The binder covers a stretch of β-strands and the loops beside them on a putative glycolipid-binding domain-containing protein from Paenibacillus. This surface mixes nonpolar side chains with acidic and basic ones, and the binder, a helical minibinder of 90 residues, lies against it mainly through helix 1. All structures and binding effects described here are computed, and none has been measured.

Target sequence: MKRTAVWENNRTYGSELLEVTLSGTSLRAQSTLITLEDAVPLKIEYQLEAADGWMKRVHLEIPALNRSLYLESTPDHRWLDSDGEEALELAGAIEVDISCTPFTNSLPIRRIEWRLNRPEVCQMVYIKVPELTLHKVEQVYTLIEENNDCRSFEYSSPTYRATLEVDSDGLVKDYPGLFTRKY

Starting binder sequence: SSELLDSVAYAQFELRYAAAMIYRVIDDAGGLNEEAEELIEDLEAGLEDHREEFEELAEEESEEIREEGQRNFDFMVSIVRALIADLRSQ

Each candidate makes one or two swaps in the parent sequence, the best design up to that point, and is compared with it.

The first candidate combines F13Y and I79L. The binder's F13, in helix 1, rests on the target's E138, V140, S157 and P158, while I79, in helix 3, has no lasting contact. Once both swaps are in the sequence, predicted affinity is essentially unchanged, and neither is kept. Y13 hydrogen-bonds to the backbone of target E138 and lies against V140 and S156 through P158, while L79 stays clear. One aromatic ring seems to serve about as well as the other.

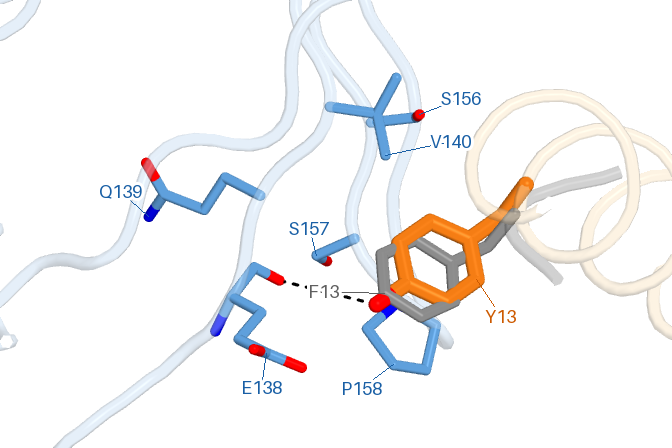
F13Y near target E138, V140 and S156 to P158, with the old side chain in gray, the new one in orange and target residues in blue. Here and below, any dashes link polar atoms that lie close in one sampled model; the text goes by what most predictions agree on, which may be fewer bonds.

The next candidate pairs F13Y with R16F. F13 sits on the same patch around target V140, and the binder's R16, one helical turn along, forms a salt bridge with target E154. The model's output for this pair is greatly improved binding, and it becomes the parent sequence. Y13 covers target V140 and S156 through P158, and F16 lies against E154. The binder's A9 also reaches target Y160, and Q12 engages E154 and S156. A ring at 16 may seat the helix better than a flexible, charged arginine. The earlier result with F13Y points toward R16F as the cause, but R16F is never tested alone.

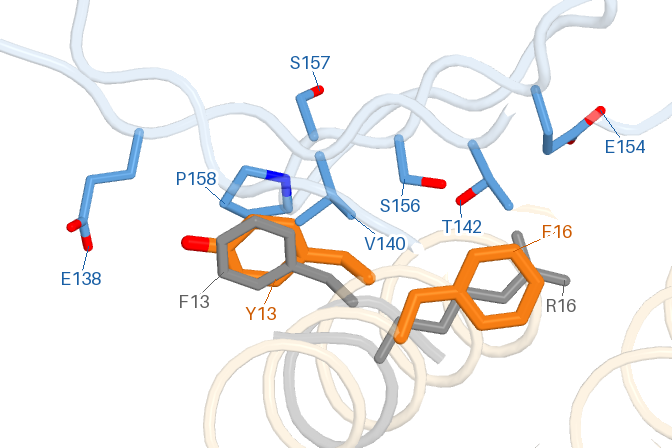
F13Y and R16F with target E138, V140, T142, E154 and S156 to P158.

Y23R and D86I both alter residues facing the target loop that holds R118. The binder's Y23 leans on R118 and P119, and D86, in helix 3, forms a salt bridge with R118. If the binder is given these swaps, it will likely bind far worse, so the parent sequence stands. No reliable bound arrangement emerges, leaving no new contacts to read. Adding a positive charge and removing a negative one beside target arginines is a plausible cause.

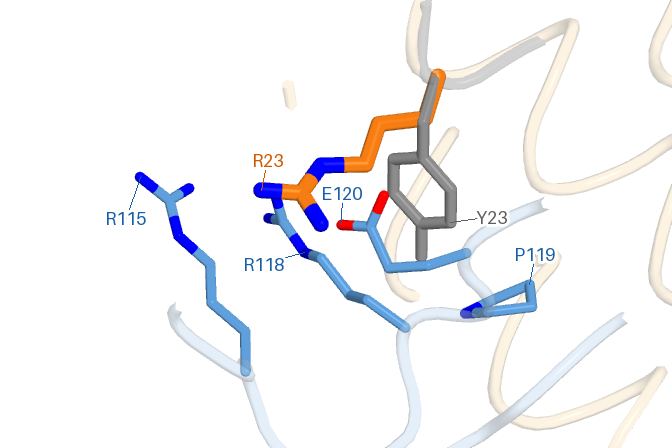
Y23R, with the variant laid onto the earlier design's pose, near target R115, R118, P119 and E120.

I79L returns on its own, with the binder's I79 now just grazing target N117 and I144. This variant's affinity is estimated to be close to that of the parent sequence, and it is set aside. L79 settles against target I144 and E154, and the binder's F16 reaches V140 and T142, but D86 loses its salt bridge. The extra packing brings no evident benefit.

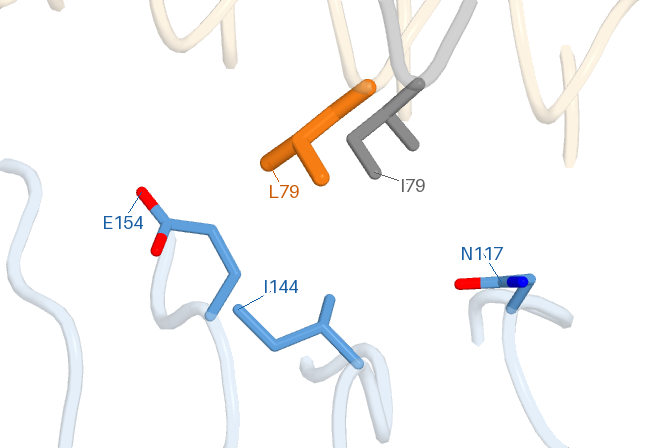
I79L beside target N117, I144 and E154.

Q90Y changes the binder's last residue, which only brushes target R118. Predicted binding stays put, and the swap is dropped. Y90 hydrogen-bonds to target R115, and the binder's D27 replaces D86 as the partner of R118. A bond from an exposed, probably mobile chain end may be worth little.

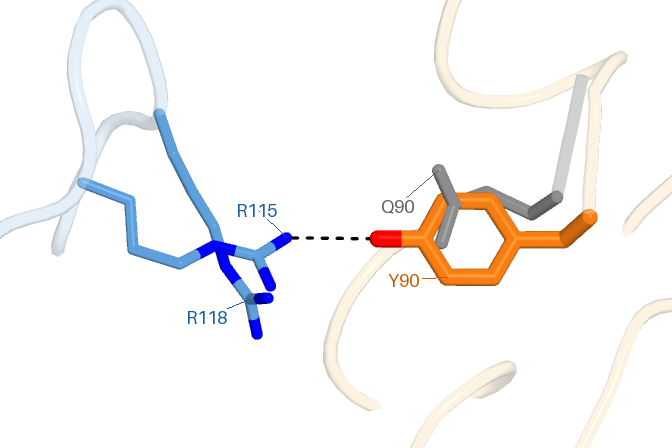
Q90Y with target R115 and R118.

Another candidate joins A19R to Y23R. The binder's A19 is at the very edge of contact with target P119, and Y23 rests on R118 and P119. Once these arginines are in the sequence, expected affinity is far lower, and the parent sequence is retained. Again the model cannot place the binder with confidence. Y23R is common to both such candidates, which suggests repulsion from target R115 and R118, although its companion swaps could contribute.

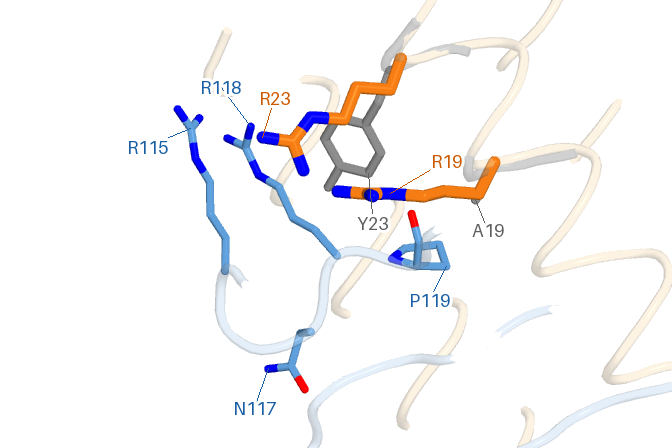
Y23R and A19R, with the variant laid onto the earlier design's pose, near target R115, N117, R118 and P119.

A9V enlarges a helix 1 residue that touches target Y160. The model reports essentially unaltered binding, so the alanine stays. V9 contacts both T159 and Y160, while the binder's Q12 and N72 lose hydrogen bonds to target S156 and R161, respectively. There seems to be room for a valine, with gains and losses roughly cancelling.

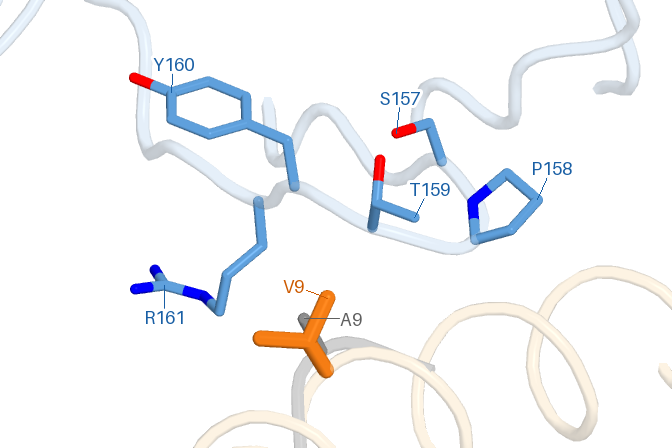
A9V against target residues S157 through R161.

Y23D and Q90D place acids where the binder's Y23 covers target R118 and P119 and Q90 skims R118. Given this pair, the binder will likely bind no differently, and neither swap is carried forward. D23 forms salt bridges with target R115 and R118, D90 has no stable partner, and D86 lets go of R118. Charge pairing may make up for the missing ring, consistent with this loop accepting an acid at 23 more readily than a base.

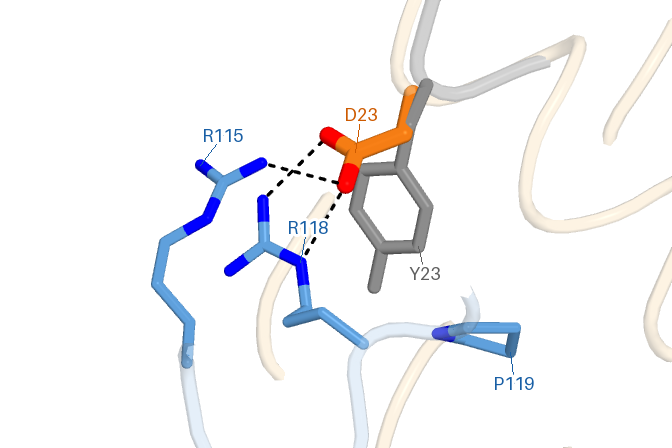
Y23D with target R115, R118 and P119.

Y13Q replaces the binder ring that spans target V140, S156, S157 and P158. The variant's affinity is estimated to be far below that of the parent sequence, which stays in place. Q13 hydrogen-bonds to target S156 and the backbone of E138, but no longer covers V140. The binder's Y10 also loses target P158, and Y17 loses its hydrogen bond to E138. This single swap suggests that position 13 needs a broad aromatic face, for which new polar bonds are a poor substitute.

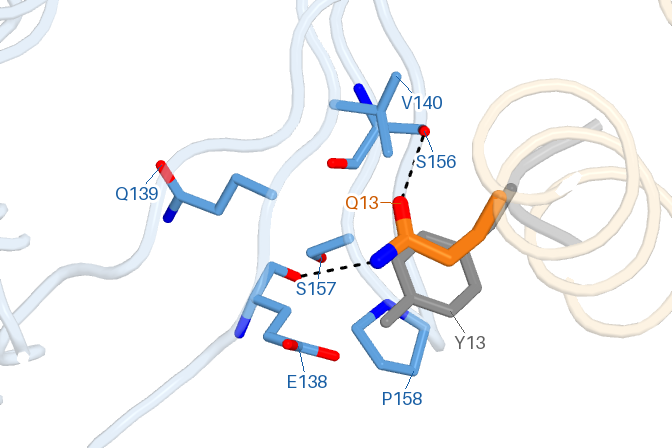
Y13Q among target E138, V140 and S156 to P158.

Y17W puts a larger ring where the binder's Y17 lies over target V121, E138 and V140 and hydrogen-bonds to E138. In the prediction, binding holds level, and the tyrosine is kept. W17 preserves the hydrogen bond and the contacts with both valines, so it appears to do much the same job.

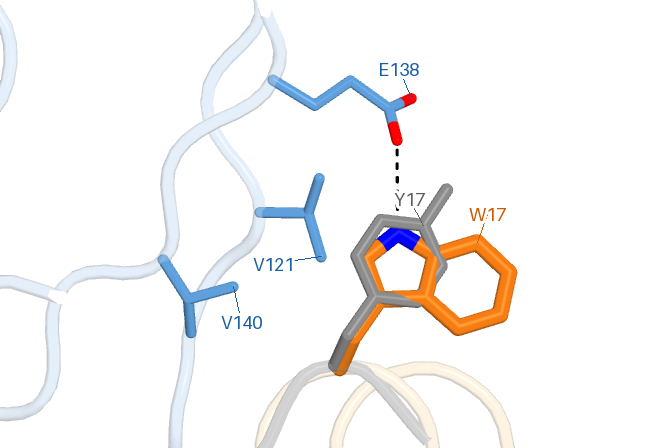
Y17W over target V121, E138 and V140.

A20E comes with F75L. The binder's A20 touches target P119, and F75, in helix 3, sits against I144 and E154. With both in the sequence, computed affinity is about the same, and the parent sequence carries on. E20 extends across target P119, E120 and V121, bringing its charge close to that of E120. L75 keeps only E154, while the binder's I79 picks up I144. Added contact may offset the repulsion, but the two swaps cannot be separated.

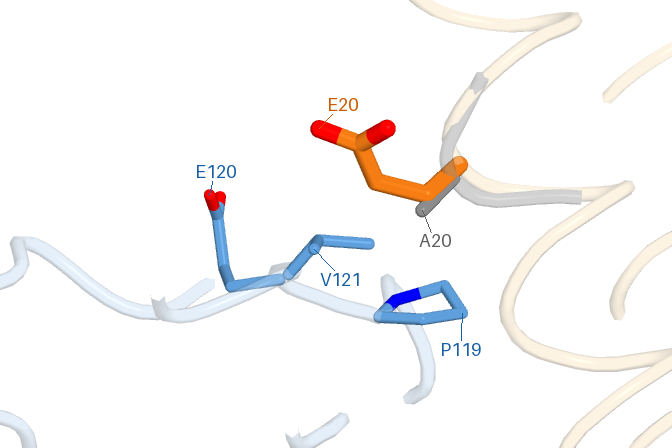
A20E near target P119, E120 and V121.

Y10G and F16E remove two rings from helix 1, where Y10 rests on target P158 and F16 on E154. Model output for the pair is impaired binding, and it is not adopted. G10 scarcely reaches P158, E16 sits near the like-charged E154, and the binder's A9 and Q12 lose contacts gained earlier. Repulsion, lost packing and glycine's tendency to loosen a helix could each play a part.

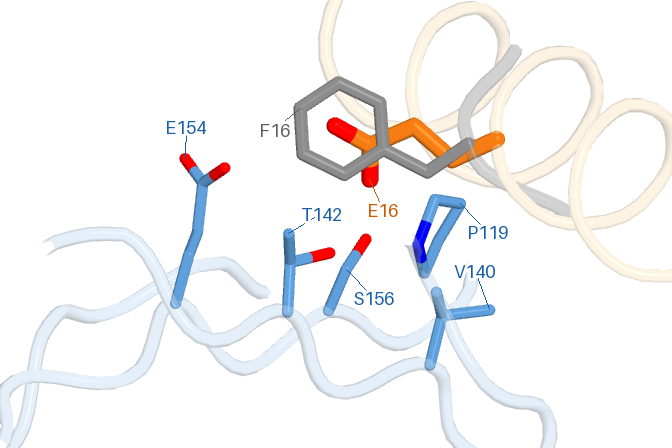
F16E with target P119, V140, T142, E154 and S156.

M21N shortens a binder side chain that touches target V121. If the binder takes this swap, it will likely bind much as before, so the methionine remains. N21 makes no persistent contact, which suggests that this position adds little to the interface.

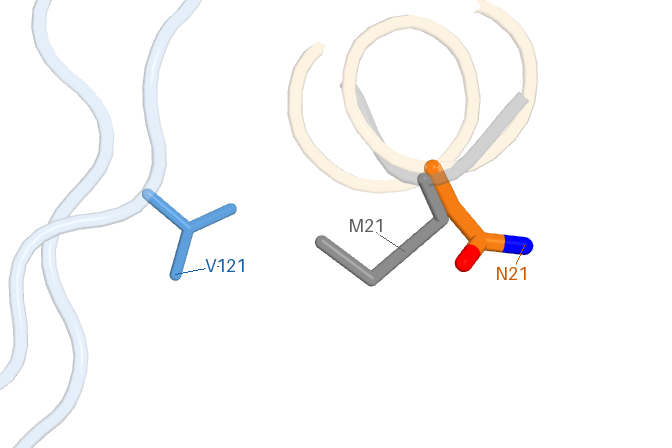
M21N beside target V121.

Q12M and Y13V change neighbors in helix 1. Q12 hydrogen-bonds to target E154, S156 and R161, and Y13 covers the patch from V140 to P158. This candidate's estimated affinity is far lower than that of the parent sequence, and it is discarded. The binder shifts to a different pose, with M12 on target I34 and V13 on target E8 and K182. Losing both the polar network and the ring probably unseats the helix. That agrees with Y13Q, though neither swap is isolated here.

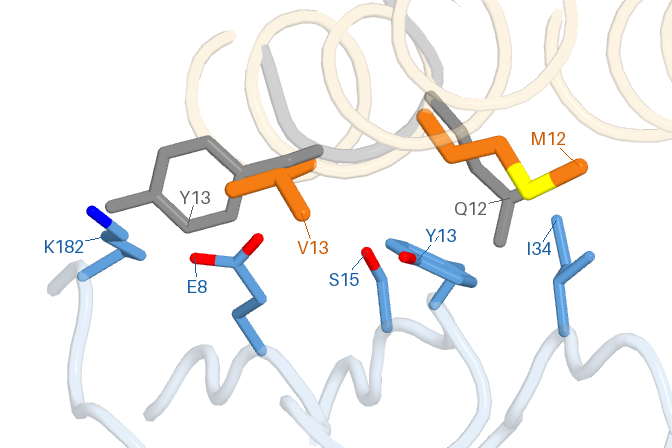
Y13V and Q12M, with the old binder laid onto the new pose, near the target's E8, Y13, S15, I34 and K182.

L83Q puts a polar side chain in helix 3, where the binder's L83 contacts target P119. Predicted binding goes up, and this becomes the parent sequence. Q83 still lies against P119 and adds a hydrogen bond to the backbone of target N117. The binder's D27 takes over from D86 at target R118, but that exchange also appears in candidates with no predicted gain. The likelier explanation is that glutamine satisfies an exposed backbone group while preserving the packing.

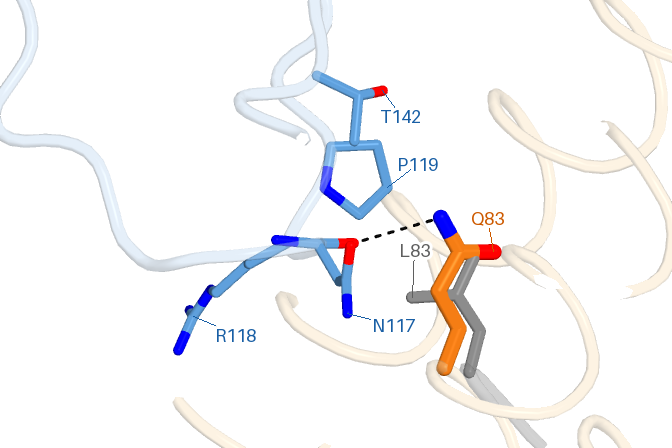
L83Q with target N117, R118, P119 and T142.

The best design overall carries F13Y, R16F and L83Q. It is predicted to bind far better than the starting design, and its interface is modelled with confidence.

Final binder sequence: SSELLDSVAYAQYELFYAAAMIYRVIDDAGGLNEEAEELIEDLEAGLEDHREEFEELAEEESEEIREEGQRNFDFMVSIVRAQIADLRSQ

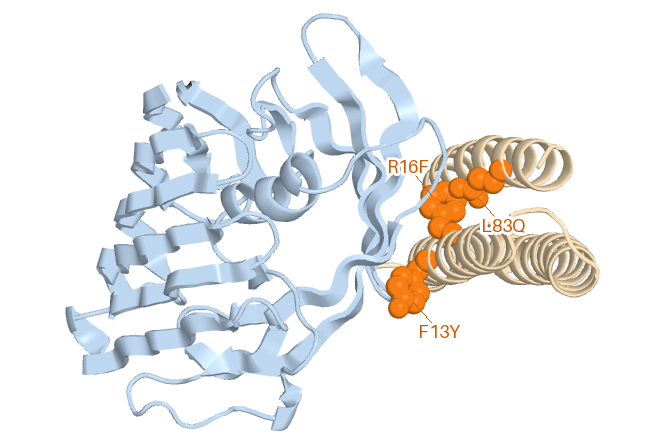
The final complex, with the target in pale blue, the binder in pale orange and the side chains that differ from the start as orange spheres.

For this target, the predictions favor a row of aromatic residues along helix 1. The clearest need is a ring at binder position 13, over target V140 and P158. Beside it, they favor phenylalanine at 16 against target V140, T142 and E154, and tyrosine or tryptophan at 17 by V121 and E138. Y10 and the hydrogen-bonding Q12 are worth keeping, though each is only ever changed alongside another residue.

At the target loop from N117 to P119, the predictions favor glutamine at binder position 83 and tyrosine at 23, where aspartate also appears tolerated. An acid from the binder, D27 or D86, usually pairs with target R118. Binder positions 9, 20, 21, 75, 79 and 90 accept the swaps tried without a predicted gain. The changes to avoid are losing the ring at 13 and, on the evidence of paired swaps, placing arginine at 23 near the target's arginines or an acid at 16 next to target E154.